# A nanobody against a gp6-like head-tail connector protein

The binder covers a largely hydrophobic helical face of the phage gp6-like head-tail connector protein from Snodgrassella alvi, along with a more polar edge that runs into a loop. All structures and outcomes here come from computation, and none from experiment.

Target sequence: MSIVALSEVKQHLRYDDSESDVILELYINAAEAFIKKYLNQTDVDLSNIAIKQAALLLIGHWDADRNGGSSELPNGQHLPSAVLALLEPFRMPLVV

Starting nanobody: EVQLVESGGGLVQAGGSLRLSCVASGIPISLILLAWYRQPPGNERDWVATIFGEETGYADSVKGRFTVSRDNAKNTLYLQMNSLEPEDTATYYCWDMINFIWGQGTLVTVSS

Predicted starting complex, target first:
């Protein structure tokens, strides 16, 4: 099951055409891969509301930048705070 | 620290080709979402192309002329630019969209 459907992303971002479908699908795949790696789990519950919201926020951040949103360069080594706050309760610590 | 360094820019005649490189350090390039953006002189930054895994996306203005690719062994992102036009004149940046790191840019000038 994908982390979010294209239709959910388009509703969240208020797209009503298909011009951006290819890049939005790419963002969905990238967000899913990143979140799985960040949570350090292979069996994360991708249907969880908080995890889906984190994916939508991350995709939205990338999409806003692509469409001429803020050009401010971030300090660069971390996800936006809102994304991290949603994901942190689900993160599995590394064990020996 | 993750760093991105662009190179390969220069002066080229219309109709010509250039290949830009973006060398990443501090993280394997296969693990990040990467894009090329460009900023024409005095204008806003424009999206050019994005790559994740084997998936790619292109702005309409460059489809069929530009190809994004990567070489995981060299930890390098490439932008092959063919059939260049004066409108392609810009500073080209690579962007790590996961770590929010920009490279410093490489200037491409296309003369008529």
């Amino acid at each position: 099951m994908s982390i979010v459907a294209l239709s959910e992303v388009k509703q969240h971002l208020r797209y009503d055409d298909s011009e951006s479908d290819v890049i939005l699908e790419l963002y969905i795949n990238a967000a899913e891969a990143f979140i799985k790696k960040y949570l350090n789990q292979t069996d994360v519950d991708l249907s969880n509301i908080a995890i889906k919201q984190a994916a939508l926020l991350l995709i939205g951040h990338w999409d806003a930048d692509r469409n001429g949103g803020s050009s401010e360069l971030p300090n660069g080594q971390h996800l936006p705070s809102a994304v991290l706050a949603l994901l942190e309760p689900f993160r599995m610590p590394l064990v020996v | 620290e993750v760093q991105l360094v662009e190179s390969g820019g220069g002066l080229v005649q219309a109709g010509g080709s250039l290949r830009l490189s973006c060398v990443a350090s501090g993280i394997p390039i296969s693990l990040i979402l990467l894009a090329w953006y460009r900023q024409p002189p005095g204008n806003e930054r424009d999206w050019v192309a994005t790559i994740f895994g084997e998936e790619t996306g292109y702005a309409d203005s460059v489809k069929g002329r530009f190809t994004v690719s990567r070489d995981n062994a060299k930890n390098t992102l490439y932008l092959q630019m063919n059939s260049l036009e004066p409108e392609d004149t810009a500073t080209y940046y690579c962007w790590d969209m996961i770590n929010f790191i920009w490279g410093q840019g490489t200037l491409v000038t296309v003369s008529s």

Numbering is sequential along each chain, with no antibody scheme applied. At the start, the binder's CDR2 lies along the target's I23 to A33, L33 of CDR1 rests on the target's Y27, A30 and W62, and CDR3 spans the target's F34, H61, W62 and nearby loop. Framework residues gather around the target's D65 and R66. Each trial modifies the best design so far, which I call the template.

## The aromatic and branched side chains of CDR2 and CDR3

Trial 1, F52V, is predicted to render the binder less potent. The CDR2 phenylalanine lies across the target's L26, N29, A30 and A33, and with valine the binder finds no reliable placement. Two alanines leave a low patch on the helix, which a ring presumably covers better than a short branch.

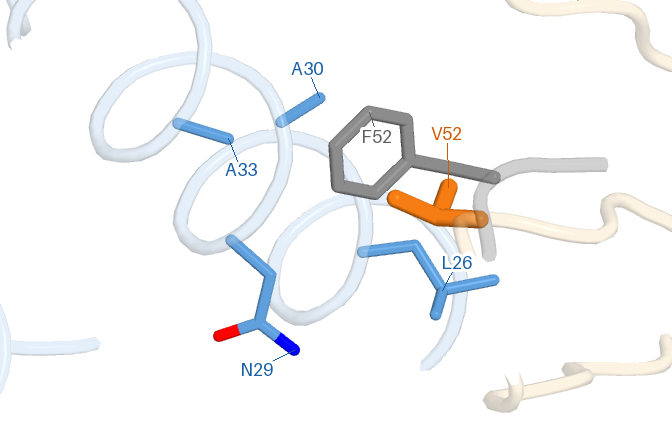
F52V beside the target's L26, N29, A30 and A33, with the old side chain gray, the new one orange and target residues blue. Only one of the repeated predictions is pictured each time, with dashes for its possible hydrogen bonds; the discussion ignores those that don't recur across predictions.

Trial 2 pairs T56N with F100A, and the modelled hold on the target is looser. The binder's T56 only grazes the target's V22 and L26, whereas its F100 packs against H61, H78 and L79. The variant's position is uncertain. I suspect the missing ring, but the pair cannot be separated.

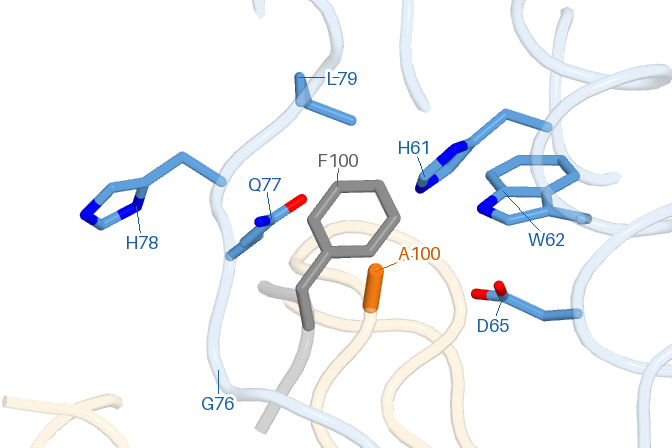
F100A near the target's H61, W62, D65 and G76 to L79.

Trial 3, I98L, is a probable impairment in predicted binding. The CDR3 isoleucine touches the target's F34, and the leucine variant cannot be placed with confidence. The two side chains are equally large and similarly hydrophobic, so the position of the branch may matter.

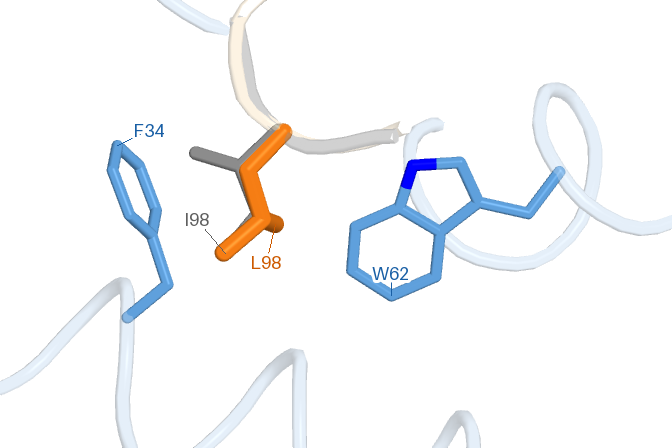
I98L, laid onto the earlier design's pose, with the target's F34 and W62.

## CDR3 beside the target's W62 and D65

Trial 4, M97E, comes out far better than the template in the calculation. The methionine packs on the target's Y27 and W62 and makes a backbone hydrogen bond to W62. Glutamate keeps both W62 interactions, gives up Y27 and brings its negative charge close to the target's D65, while the binder's Y37 loses its hydrogen bond to D65. These contacts do not explain the gain. E97 enters the template.

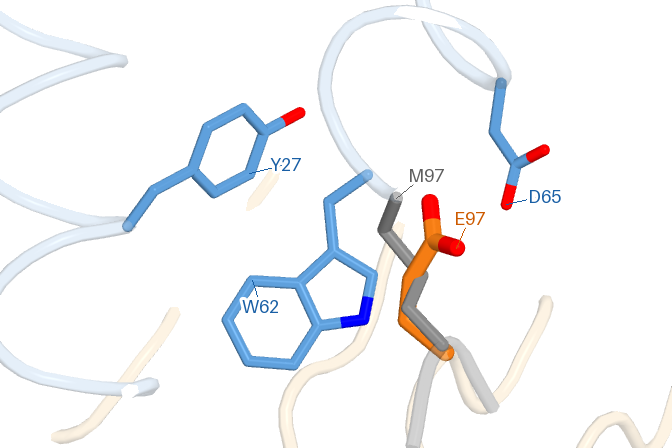
M97E with the target's Y27, W62 and D65.

Trial 5 combines E97D and F100R and is, by the model's reckoning, a far weaker binder. No dependable pose emerges. Aspartate shortens the side chain lying on the target's W62, and arginine replaces a ring that now contacts the target's H61, Q77, H78 and L79. Either could be responsible on this evidence.

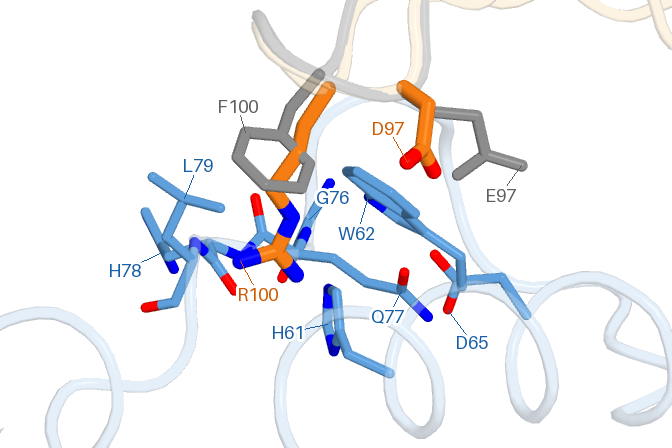
F100R and E97D, laid onto the earlier design's pose, with the target's H61, W62, D65 and G76 to L79.

## CDR2 over the target's L26

Under I51H, in trial 6, predicted affinity holds steady. Both side chains merely brush the target's L26, so little depends on their chemistry at the interface. The binder's Y37 leaves the target's D65, and its E55 stops hydrogen bonding to the target's N29, at no evident net cost. The template keeps I51.

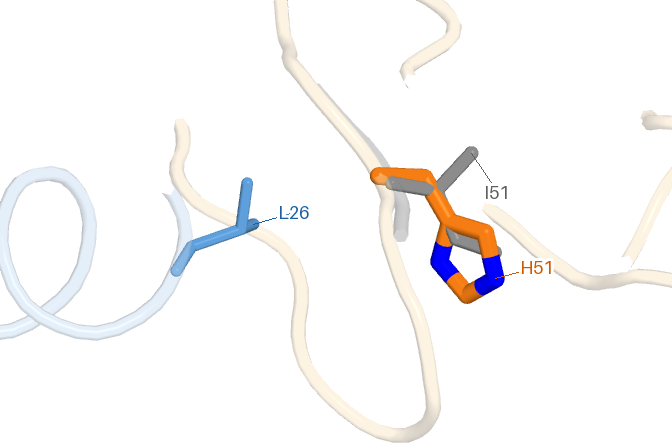
I51H next to the target's L26.

Trial 7, F52N, renders the binder far less potent in the prediction, and its placement becomes unclear. Asparagine could in principle pair with the target's N29, but it offers little to L26, A30 and A33. Like valine, it probably lacks the broad nonpolar face this patch calls for.

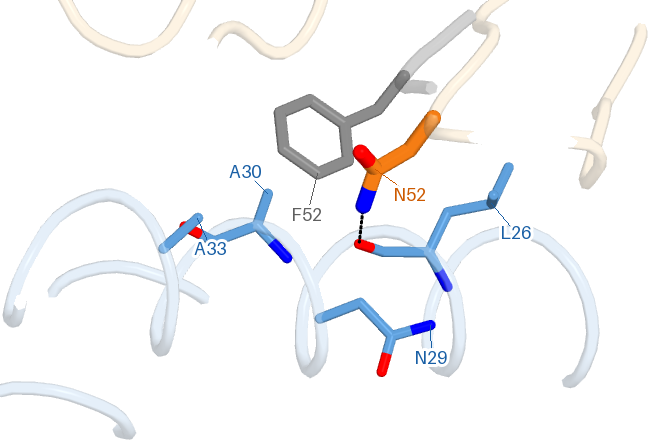
F52N against the target's L26, N29, A30 and A33.

Trial 8, F52I with G57P, leaves the expected hold much looser, again without a convincing pose. Isoleucine is hydrophobic but cannot reproduce the flat ring on the target's helix. Proline restricts the backbone where the binder's glycine skims the target's V22 and L26. Both may contribute.

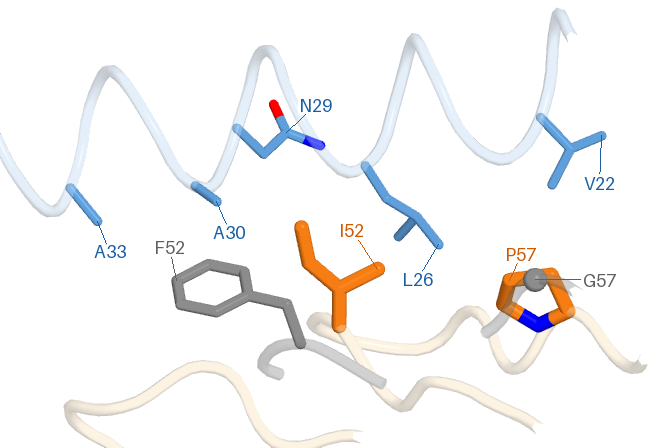
F52I and G57P with the target's V22, L26, N29, A30 and A33.

## CDR3 from the target's F34 to its loop

Trial 9, I98T, is a probable wash for modelled binding. In the current template the isoleucine touches the target's F34 and W62, and threonine retains only F34. Threonine branches at the beta carbon, as isoleucine does and leucine does not, so shape may count for more than hydrophobicity, although leucine was tested on an earlier template. I98 stays.

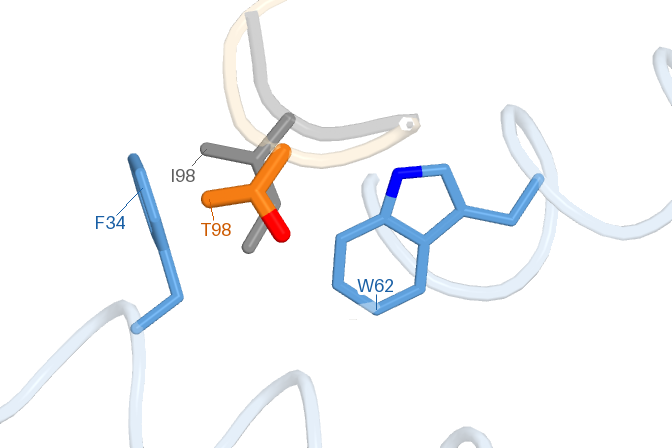
I98T with the target's F34 and W62.

Trial 10, E97F with F100Y, is computed to be far worse than the template. The first substitution puts a rigid ring where glutamate lies on the target's W62, and the second adds a hydroxyl to the ring beside the target's H61 and loop. Crowding is plausible, but no trustworthy pose is available to show it.

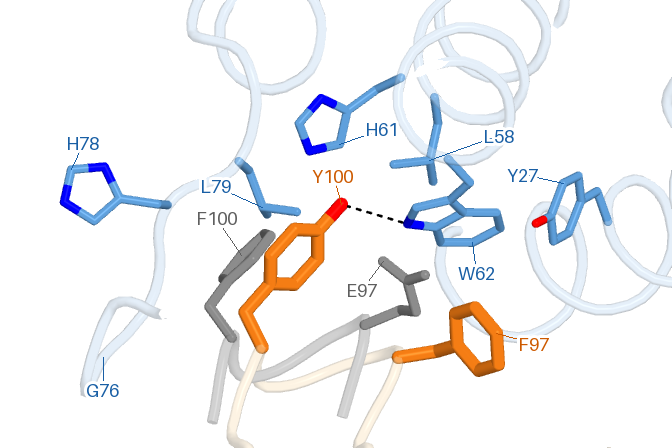
F100Y and E97F with the target's Y27, L58, H61, W62, G76, H78 and L79.

Trial 11, E55D with F100R, gives a stronger binder by the model's estimate. The binder's D55 does what glutamate did, packing on the target's L26 and hydrogen bonding to N29. R100 trades the ring's packing for a hydrogen bond to the target's H61, a salt bridge with D65 and a backbone-to-backbone hydrogen bond with G76.

The neighbours adjust too. The binder's W95 gains the target's L73, its W102 leaves P74, and its E97 packs on D65 while losing the backbone bond to W62. A positive charge suits this acidic neighbourhood, though the gain belongs to the pair, and both are carried forward. Since arginine is accommodated here, E97D becomes the likelier problem in trial 5.

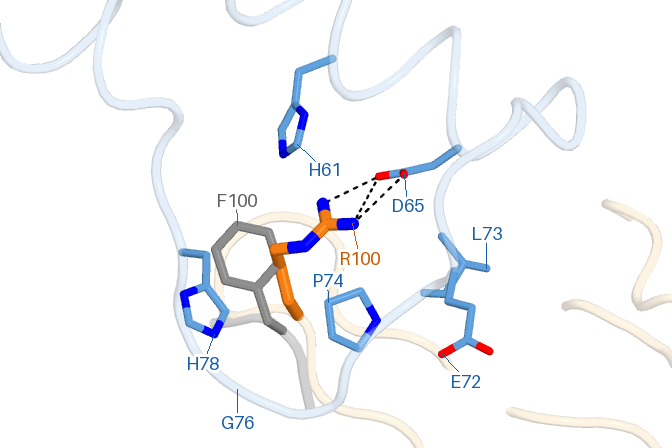
F100R with the target's H61, D65, E72, L73, P74, G76 and H78.

Under E97K, in trial 12, predicted affinity drops sharply and the binder has no well-defined position. Glutamate packs on the target's W62 and D65, and one might expect lysine to relieve the repulsion from D65. But the binder's R100 already pairs with that aspartate, and the target's R66 is nearby, so another positive charge may be unwelcome.

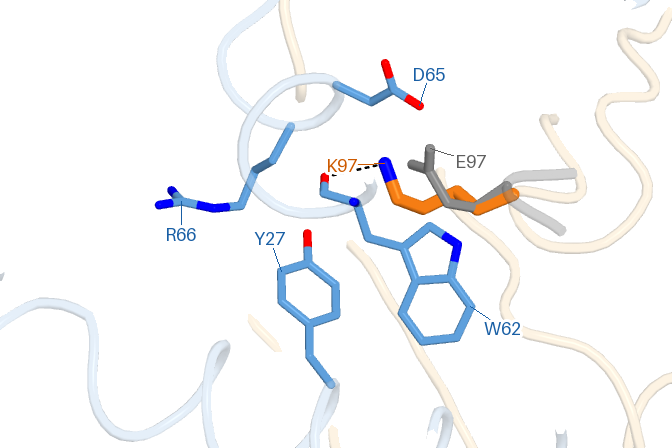
E97K with the target's Y27, W62, D65 and R66.

## Around the target's Y27 and W62

Trial 13, L33I with D55N, is expected to make the binder far less potent. In CDR1, isoleucine keeps the target's A30 and W62 but loses Y27. In CDR2, asparagine keeps the target's L26 but loses the hydrogen bond to N29. The binder's W95 also comes off the target's L73, and its W102 loses a backbone hydrogen bond to N75. The N29 bond went harmlessly in trial 6, which tentatively points to L33I.

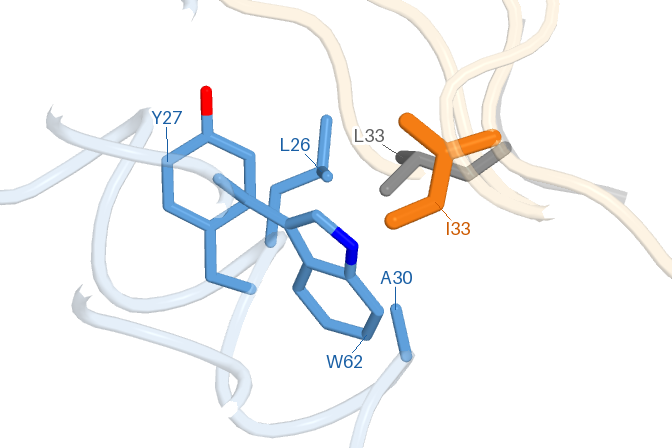
L33I with the target's L26, Y27, A30 and W62.

Trial 14, G57L with E97W, greatly loosens the modelled hold, and the complex cannot be resolved with confidence. Leucine adds bulk where glycine passes the target's V22 and L26, while tryptophan replaces the slender acid against the target's W62 and D65. Either might keep the surfaces apart.

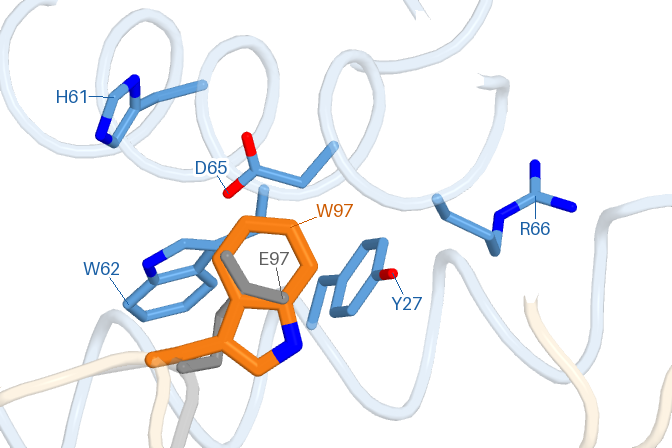
E97W, laid onto the earlier design's pose, with the target's Y27, H61, W62, D65 and R66.

Trial 15, L33W with R100M, is a probable large impairment in computed binding, with no credible pose. Tryptophan may be too big for the space among the target's Y27, A30 and W62. Methionine cannot make arginine's salt bridge to the target's D65 or match its hydrogen bonding to H61. The two effects are confounded.

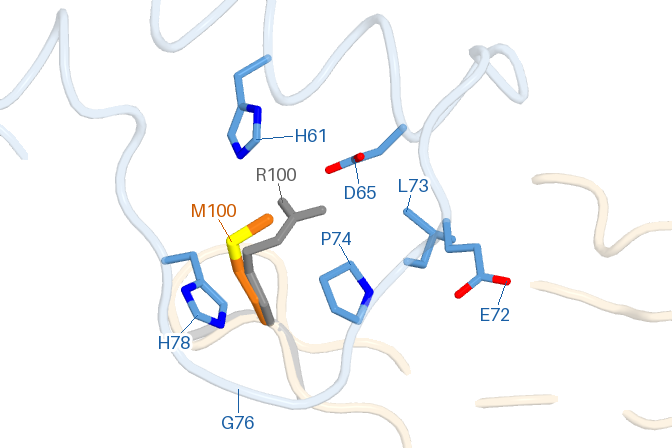
R100M, laid onto the earlier design's pose, with the target's H61, D65, E72, L73, P74, G76 and H78.

## CDR2 along the target's V22 to A33

Trial 16, L31D with G57A, is predicted to bind better than the template. The binder's position 31 makes no consistent target contact before or after. At 57, glycine's glancing approach to the target's V22 and L26 becomes packing on V22 and I23, although the binder's R100 and W102 lose their backbone bonds to the target's G76 and N75. A methyl filling a small hydrophobic gap is the natural reading, but L31D could act indirectly. Both join the template.

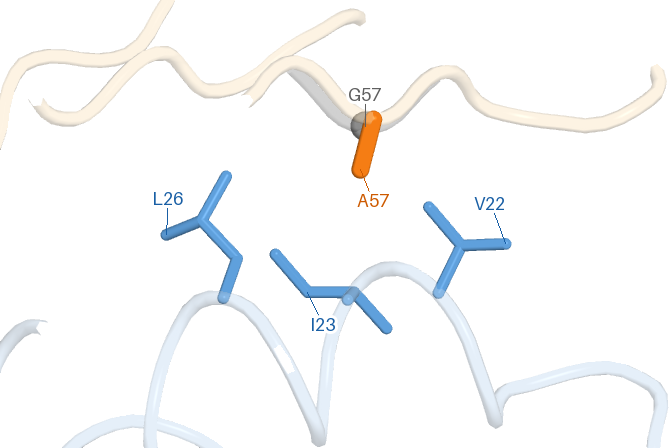
G57A with the target's V22, I23 and L26.

Trial 17, F52D with A57L, yields a far weaker binder in the model, with no settled orientation. Aspartate puts a charge on the mostly nonpolar target patch that the ring covered, and leucine may overfill the space by the target's V22 and I23. This fits the earlier trials at both positions without isolating either.

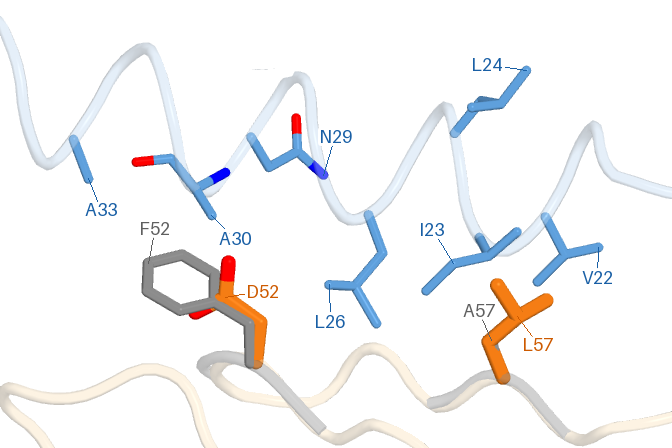
F52D and A57L, laid onto the earlier design's pose, with the target's V22, I23, L24, L26, N29, A30 and A33.

Under D55L, in trial 18, expected affinity is essentially unchanged. Leucine keeps the contact with the target's L26 and packs on N29 where aspartate made a hydrogen bond. That bond appears replaceable, which adds to the suspicion of L33I in trial 13. The template keeps D55.

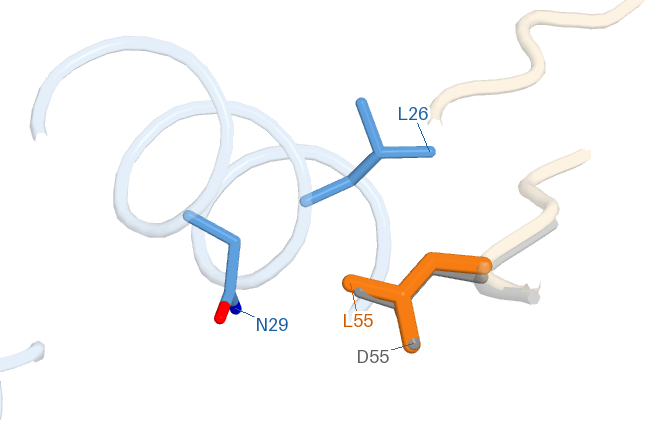
D55L with the target's L26 and N29.

Trial 19, G53D with D55L, renders the binder neither more nor less potent in the prediction. L55 again rests on the target's L26 and N29, and the binder's position 53 has no lasting contact as glycine or aspartate, so the added charge seems to matter little. Neither substitution is kept.

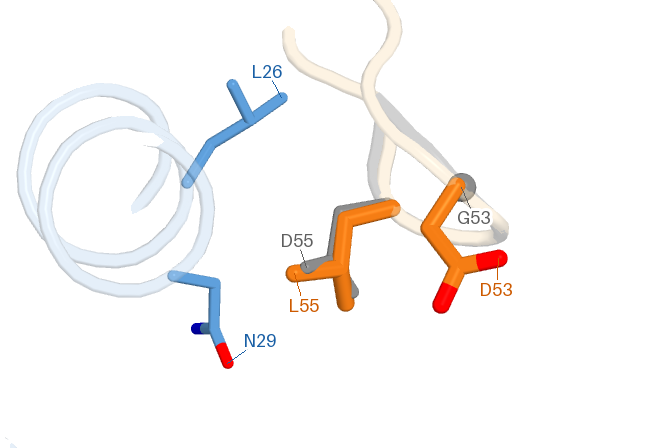
D55L and G53D with the target's L26 and N29.

## What the target asks of a binder

The best design is that of trial 16, carrying L31D, E55D, G57A, M97E and F100R. It is predicted to bind far better than the starting nanobody, though its modelled interface is only moderately confident.

Final sequence: EVQLVESGGGLVQAGGSLRLSCVASGIPISDILLAWYRQPPGNERDWVATIFGEDTAYADSVKGRFTVSRDNAKNTLYLQMNSLEPEDTATYYCWDEINRIWGQGTLVTVSS

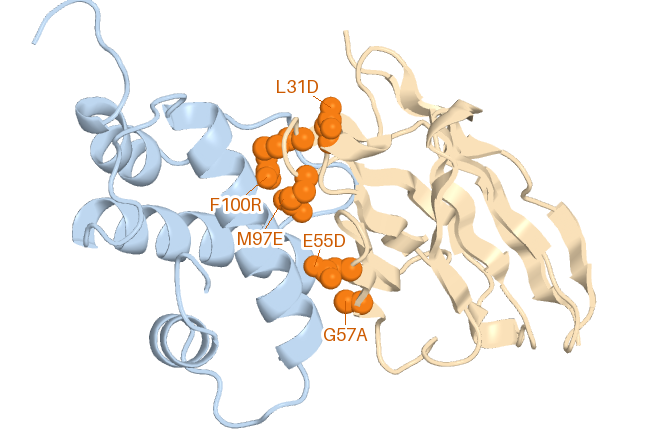
The whole final complex, with the target pale blue, the binder pale orange and side chains that differ from the start as orange spheres.

On the helical face, the predictions favor closely fitted hydrophobic side chains: the binder's F52 over the target's L26, A30 and A33, its L33 among Y27, A30 and W62, and its small A57 against V22 and I23. A beta-branched residue at 98 suits the target's F34. The binder's W47 and T50 also pack on the target's I23, and W95 and W102 on its loop, but these are untested.

At the polar edge, the predictions favor glutamate at the binder's position 97, for reasons the contacts leave open, together with arginine at 100 engaging the target's H61 and D65. Positions 51, 53 and 55 look more forgiving.

The predictions argue against removing the ring at 52, lysine at 97 and leucine at 98. With less certainty, because they come only in pairs, they also disfavor replacing L33, leucine or proline at 57, aspartate or an aromatic at 97, and alanine or methionine at 100.